# Shaping a minibinder for a STAS domain-containing protein

The target is a STAS domain-containing protein from a Planctomycetaceae bacterium, possibly a single domain of it: MAGLTSFQSSFLELSEEQGVTVALLTKPQLTEDENLEKFDEDLNTLVETLQVRRLVINLERLNYFTSSALGRLIALHRRIQRAGGRLVLCSAGDDIRQIFQTARLWDYFHMANSVSEAVSMLTQPQE

The starting design is a minibinder of 67 residues: NKEKEEEYREVIEFLYKRFLKIIKEKGAEELVKELEKLYKYYEKQEITSKIFDEALDELFEILYEAQ

In silico complex, binder last:
């Protein structure tokens, strides 16, 4: 976890719970008007540079995102899994859930209703 | 780098195949033809991944609004 206090992102605010990195996604939307390349760079920094392996992204503030942003989340899921880690997305509102369902990708990701549930999923053995 | 670039191409292909299946199931034959044509240009590197991403974004918006 060294270096997490120096992490700077306009997209992500980090905290830690029980050894799990929790990233609050701060933007109300992730569309073409946002710098999605920088978003992807910030996500990659967490996995490759800061070597985060247990990651929660809190979606509670997000109201809409494009398939381009969805692609960045897919890439993150694959990168962290390849590194031996796991990503949980949490607190998706109804509109965000509908976006994942439109793409038929809700079940592709590990989803939780809250940060607490997401942290539990990353700290407890799966039965 | 080359590894990240290939990773992103795999993600684009994954989304393309998924969206193509969805619009085929909805009977949107003109969208199917158009998306297949654009993907062919992308595979031949005649358009960038950014341009193809923008096309997928437009298709996704159509699918989302039709819900």
């Amino acid at each position: 976890m060294a270096g997490l206090t120096s992490f700077q992102s306009s997209f992500l605010e980090l905290s830690e719970e029980q050894g799990v990195t929790v990233a609050l996604l701060t933007k109300p939307q992730l569309t073409e008007d946002e710098n999605l390349e920088k978003f992807d760079e910030d996500l990659n920094t967490l996995v490759e540079t800061l070597q985060v392996r247990r990651l929660v992204i809190n979606l509670e503030r997000l109201n809409y995102f494009t398939s381009s942003a969805l692609g960045r989340l897919i890439a993150l899921h694959r990168r962290i899994q390849r590194a031996g880690g796991r990503l949980v997305l949490c607190s998706a509102g109804d509109d965000i859930r509908q976006i994942f369902q439109t793409a038929r990708l809700w079940d592709y990701f590990h989803m939780a209703n809250s940060v607490s549930e997401a942290v539990s999923m990353l700290t407890q053995p799966q039965e | 780098n080359k590894e990240k670039e290939e990773e992103y191409r795999e993600v684009i292909e994954f989304l393309y195949k998924r969206f193509l299946k969805i619009i085929k199931e909805k009977g949107a034959e003109e969208l199917v033809k158009e998306l297949e044509k654009l993907y062919k240009y992308y595979e031949k590197q005649e358009i960038t991944s950014k341009i193809f991403d923008e096309a997928l974004d437009e298709l996704f918006e159509i699918l989302y609004e039709a819900q």

The site is mostly helical. Target I74, I99, A103 and L105 form a hydrophobic surface, with target S67 and S68 beside it and target R72, R79, R82 and R104 around the rim. The binder meets this site with helices 1 and 3.

Nothing here is tested in the laboratory; structures and binding outcomes alike are computed. Each round edits the baseline, meaning the best design so far. Residues belong to the binder unless marked as the target's.

## The patch around target A103 and the serine pair

Round 1. F19 rests against target S67 and A103, while L63 grazes target T102. What does F19L/L63D do?

Prediction: The variant is a far poorer predicted binder, and it cannot be placed reliably on the target. Leucine may underfill the ring's space, and aspartate may put a charge in nonpolar surroundings, but the two effects cannot be separated. The baseline stays.

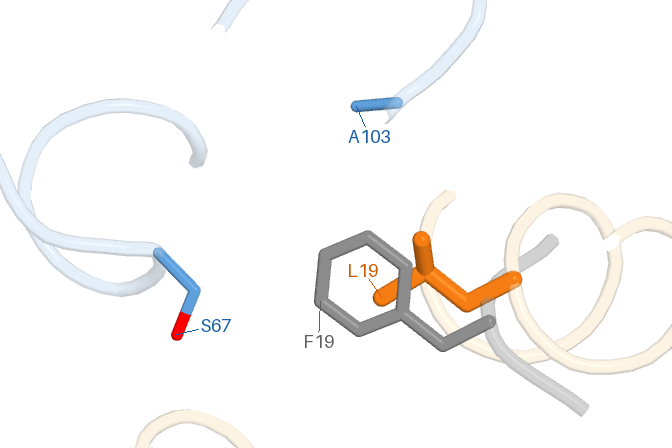
F19L is shown beside target S67 and A103, with the old side chain gray, the new one orange and target residues blue. These views use one predicted model apiece and draw its polar contacts as dashes; a bond that most other predictions lack is treated as absent in the text.

Round 2. I22 lies against target A103 and R104, and L63 sits at the fringe of target T102. How does I22E/L63N fare?

Prediction: Predicted affinity is much lower, with no dependable model of the complex, so both edits are dropped. Each replaces a hydrophobic side chain with a polar one. Any attraction between glutamate and target R104 apparently fails to make up for the lost packing.

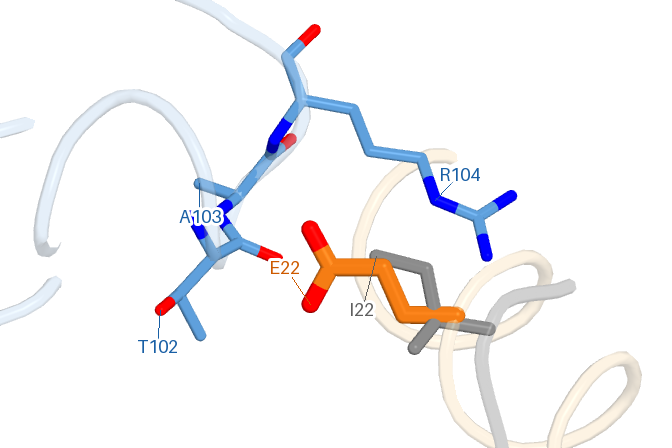
I22E, overlaid on the baseline's pose, appears with target T102, A103 and R104.

Round 3. D57 touches target T66 and hydrogen-bonds to the side chains and backbone of target S67 and S68. I12 has no consistent target partner. What follows from I12L/D57H?

Prediction: A predicted loss leaves the baseline in place. H57 still touches target T66, but its serine hydrogen bonds disappear, as does the one from L56's backbone to target S67. A new bond from E61 to target Y64 seems insufficient compensation. L12 stays out of contact, so the broken network is the likelier cause.

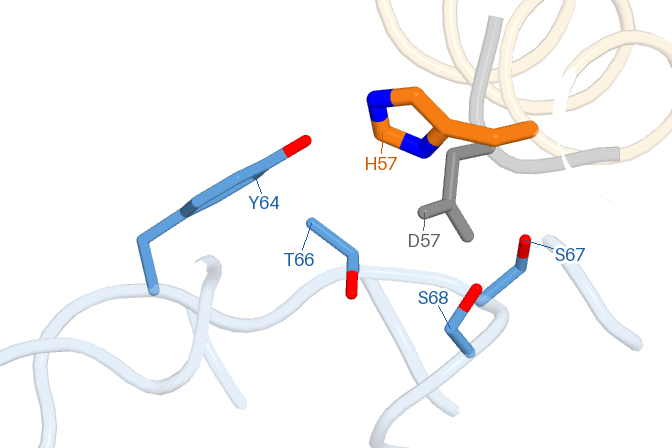
D57H is drawn among target Y64, T66, S67 and S68.

## Helix 1 and the surface around target I74

Round 4. K4 only brushes target D40 and N44, and E10 does the same at target R78. What comes of K4I/E10F?

Prediction: The predicted loss is large, no binding position is trustworthy, and the pair is discarded. Such faint contacts do not explain the result. Replacing charged residues with hydrophobic ones might blur the distinction between the helix's binding face and its water-facing side.

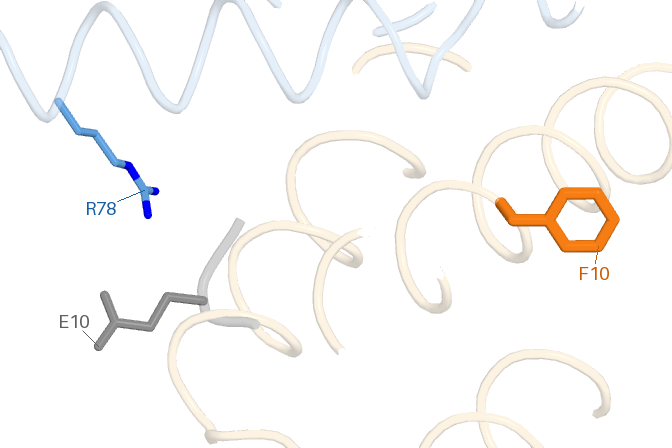
E10F is superimposed on the baseline's pose near target R78.

Round 5. F14 nestles against target I74, L105 and Y108, and F19 against target S67 and A103. How do the larger rings of F14W/F19W compare?

Prediction: They give a poorer predicted binder and are not kept. W14 holds the same partners, but W19 loses target A103, and L56 loses its backbone bond to target S67. The extra bulk probably shifts how the binder sits, though either ring could be responsible.

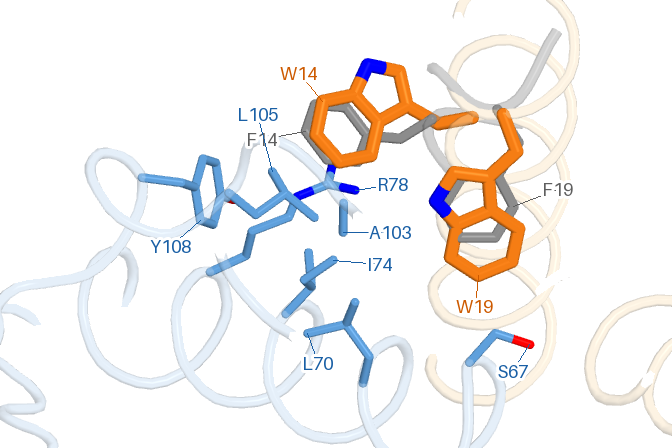
F14W/F19W is shown with target S67, I74, A103, L105 and Y108.

Round 6. L15 leans on target I74, while D53 lightly touches target S67 and S68. What is the effect of L15H/D53G?

Prediction: Predicted affinity falls sharply and the binder's placement becomes uncertain, so the baseline stands. Histidine brings polar atoms to a hydrophobic contact, and glycine tends to loosen helices. Either could do the damage.

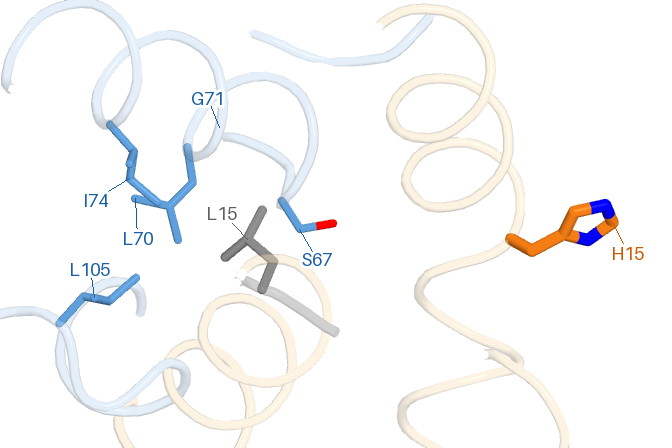
L15H, laid over the baseline's pose, is seen with target L70, G71 and I74.

Round 7. L15 contacts target I74, and the binder's Y64 lies against target Y64, Q98 and I99. What happens with the smaller side chains of L15A/Y64L?

Prediction: This is a much poorer predicted binder, without a convincing bound structure, and it is set aside. Alanine may leave a cavity beside target I74, although this round alone cannot assign the loss to either edit.

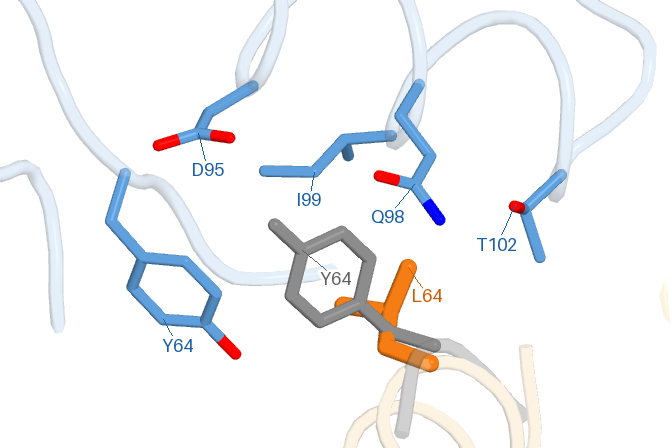
The binder's Y64L appears with target Y64, Q98, I99 and T102.

## The arginine rim and the central contacts

Round 8. R18 hydrogen-bonds to the backbone of target R104 and touches target L105. D53 skims target S67 and S68. What does R18K/D53E, which preserves both charges, change?

Prediction: Predicted affinity is higher, and the variant becomes the baseline. K18 keeps arginine's contacts, while E53 forms a salt bridge with target R72. Glutamate's extra methylene plausibly supplies the reach. The gain comes even though E54 now lies near the like charge of target E32.

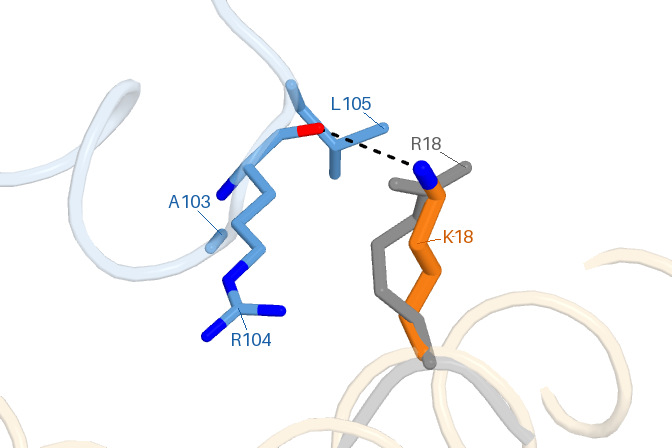
R18K is pictured next to target A103, R104 and L105.

Round 9. F14 covers target I74, L105 and Y108, with L15 also meeting target I74. How does the design respond to F14I/L15N?

Prediction: There is a large predicted loss, and no reliable arrangement of the complex emerges. Removing the ring while making its neighbour polar probably strips hydrophobic cover from target I74. Neither edit is retained.

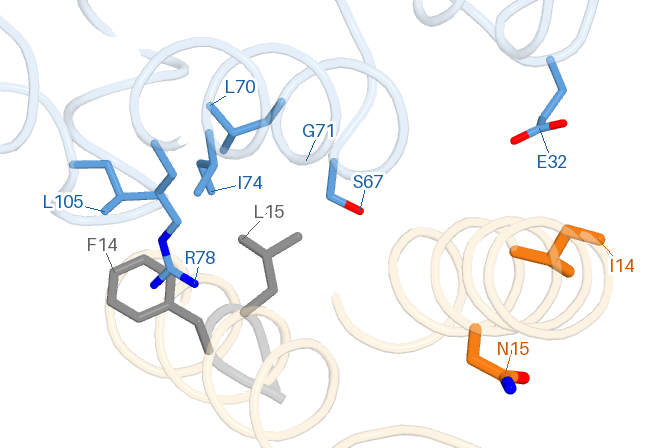
F14I/L15N is overlaid on the baseline's pose beside target L70, I74, R78 and L105.

Round 10. D57 bonds to target S67 and S68 but sits near the negative charge of target E32. F60 presses against target S67, I99, T102 and A103. Where does D57S/F60M lead?

Prediction: Predicted affinity is lower, so the baseline holds. S57 preserves much of the serine network and adds a hydrogen bond to target E32. M60 touches target T66, S67 and I99 but gives up target T102 and A103. The missing ring is a plausible cause, though serine may contribute.

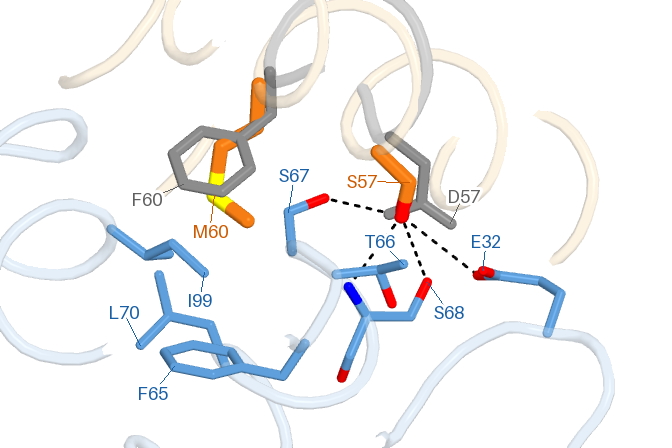
D57S/F60M is displayed with target E32, T66, S67, S68 and I99.

Round 11. V11 fits against target G71, I74 and A75, while K18 meets target L105 and the backbone of target R104. What about V11I/K18R?

Prediction: Predicted affinity is about the same, and the baseline is kept. I11 extends to target R78, and R18 makes the contacts lysine does. Unless the edits offset each other, both basic residues suit position 18, which points to D53E as the useful edit in round 8.

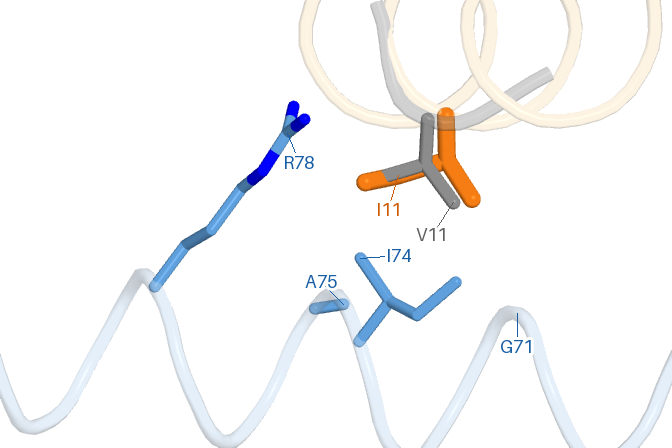
V11I is shown against target G71, I74, A75 and R78.

Round 12. E53 pairs with target R72, and D57 holds target S67 and S68 through hydrogen bonds. How does E53Q/D57E turn out?

Prediction: It yields a far poorer predicted binder with no settled position, and it is dropped. Neutral glutamine cannot form the salt bridge, and glutamate at 57 may be too long for the serine network. Keeping a charge does not guarantee keeping the geometry.

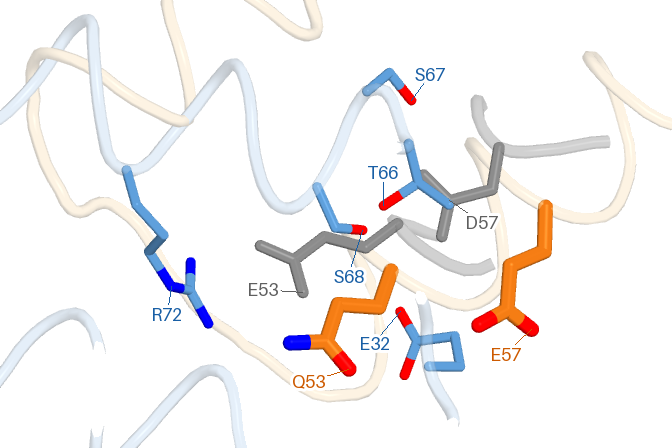
E53Q/D57E, superimposed on the baseline's pose, appears with target S67, S68 and R72.

## The interface edges and their neighbours

Round 13. K26 has no lasting target contact, and the binder's Y64 rests on target Y64, Q98 and I99. What results from K26L/Y64L?

Prediction: A predicted gain makes this the new baseline, despite the loss of a salt bridge between K4 and target D40. L64 settles against target I99 and T102, while L26 stays out of contact. Leucine may fit that patch better, or L26 may help the binder's fold. Since Y64L is tolerated here, L15A becomes the main suspect in round 7.

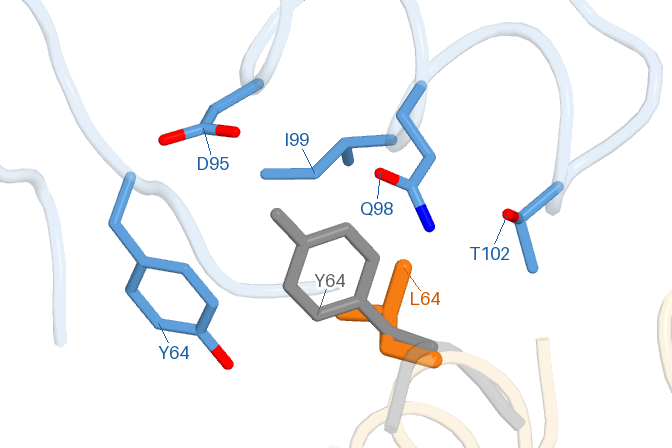
The binder's Y64L is drawn near target Y64, Q98, I99 and T102.

Round 14. Y8 lies along target R72 and hydrogen-bonds to it, whereas E34, on helix 2, has no regular target partner. What does Y8R/E34R bring?

Prediction: The result is a better predicted binder, and both edits join the baseline. R8 forms a salt bridge with target E37, although it also approaches the positive target R72. K4 regains its bridge to target D40, and E7 touches target A75. Better charge matching along this acidic edge could explain the gain, but E34R may also contribute.

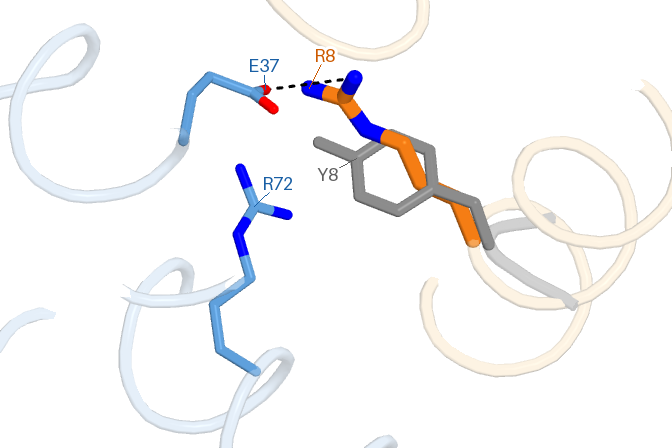
Y8R is pictured with target E37 and R72.

Round 15. Neither L31 on helix 2 nor E54 on helix 3 consistently touches the target. How does L31H/E54K compare?

Prediction: There is no clear predicted gain or loss, and the baseline remains. The replacements do not engage the target either, which probably explains why even a charge reversal is tolerated.

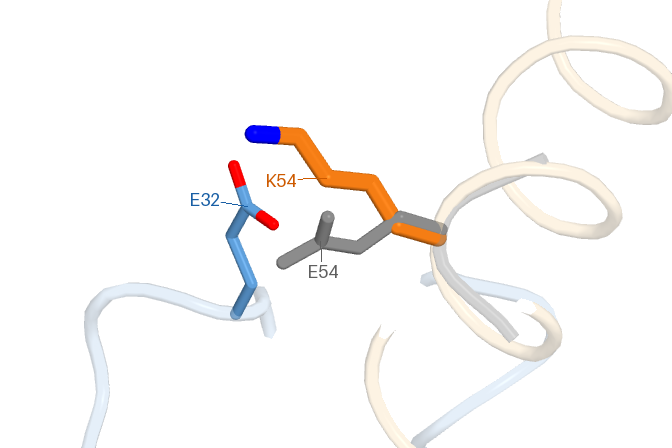
E54K is shown with target E32.

Round 16. L59 makes no stable target contact, and E61 just grazes target Y64. What happens with L59F/E61S?

Prediction: Predicted affinity is essentially level, so the edits are not adopted. F59 finds no target partner, and S61 remains marginal. Elsewhere L15 picks up target L70 while Q67 leaves target T102, shifts that may be minor or may cancel.

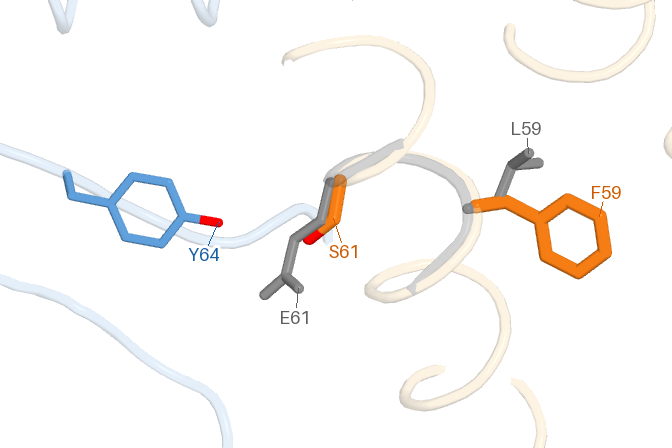
L59F/E61S is displayed with target Y64.

Round 17. R8 bridges to target E37 while lying near target R72, and K50 has no steady partner on the target. What is the outcome of R8Q/K50M?

Prediction: The variant is a comparable predicted binder, and the baseline carries on. Neither Q8 nor M50 holds a target contact, while L64 adds one with target Y64. The bridge to target E37 thus looks dispensable, perhaps because repulsion from target R72 disappears with it. This weakens the case that the bridge alone explains round 14.

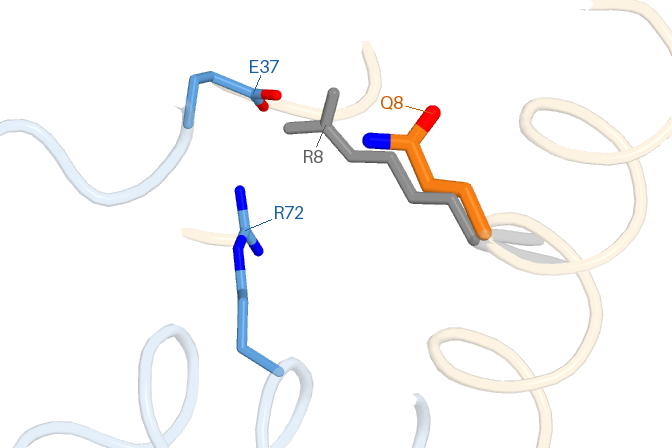
R8Q appears alongside target E37 and R72.

Round 18. E6 lacks a regular target contact, and E61 lies at the margin of target Y64. What does E6K/E61S do?

Prediction: Predicted affinity hardly moves, and neither edit is carried forward. K6 and S61 make no consistent target contacts. Together with round 16, this suggests that E61 contributes little.

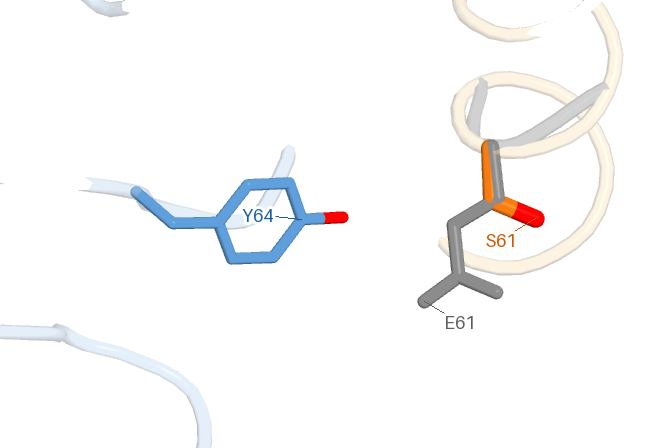
E61S is drawn with target Y64.

Round 19. L15 sits against target I74, and E25 forms a salt bridge with target R104. How does L15E/E25K fare?

Prediction: The predicted loss is large, the bound arrangement is uncertain, and the baseline stays. Glutamate at 15 would probably bury a charge against a hydrophobic surface, while lysine at 25 would face a like charge. Either could account for the result.

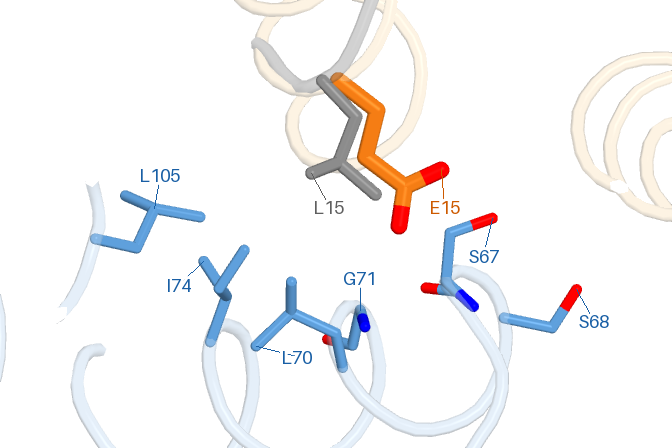
L15E is laid over the baseline's pose among target L70, G71, I74 and L105.

## The whole interface

The best design is the baseline from round 14, which carries Y8R/R18K/K26L/E34R/D53E/Y64L. It is a far better predicted binder than the start, and its interface is modelled with confidence.

Final sequence: NKEKEEERREVIEFLYKKFLKIIKELGAEELVKRLEKLYKYYEKQEITSKIFEEALDELFEILLEAQ

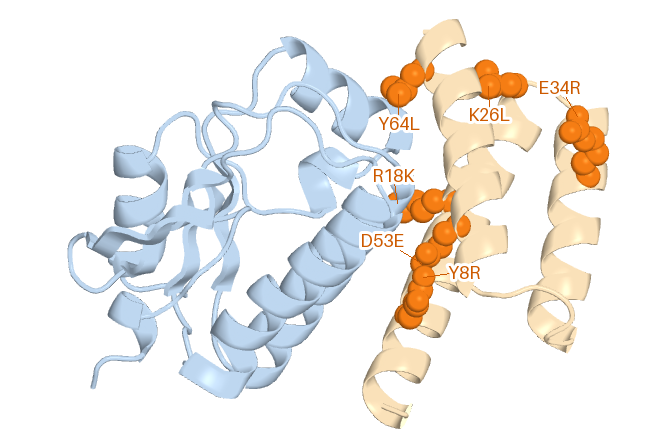
The final complex shows the target in pale blue and the binder in pale orange, with side chains that differ from the start as orange spheres.

The predictions favor a hydrophobic stripe on helix 1, where V11, F14, L15, F19 and I22 cover the surface around target I74, A103 and L105. Position 11 appears to accept isoleucine, but no tested variant improves on phenylalanine at 14 and 19, and every pair that replaces L15 brings a large predicted loss. On helix 3, phenylalanine at 60 and leucine at 64 extend the packing over target I99 and T102.

Among polar contacts, they favor a short aspartate at 57 for target S67 and S68, a longer glutamate at 53 for target R72, and lysine or arginine at 18 for the backbone of target R104. The best design also matches the rim's charges, with E7 facing target R79 and R82, E25 facing target R104, and K4 facing target D40. Positions 8 and 61 seem more forgiving.

Because the edits come in pairs, these preferences are inferences. On balance, the predictions argue against polar or undersized side chains in the hydrophobic stripe, tryptophans at both 14 and 19, longer or bulkier residues at 57, and hydrophobic replacements for both K4 and E10.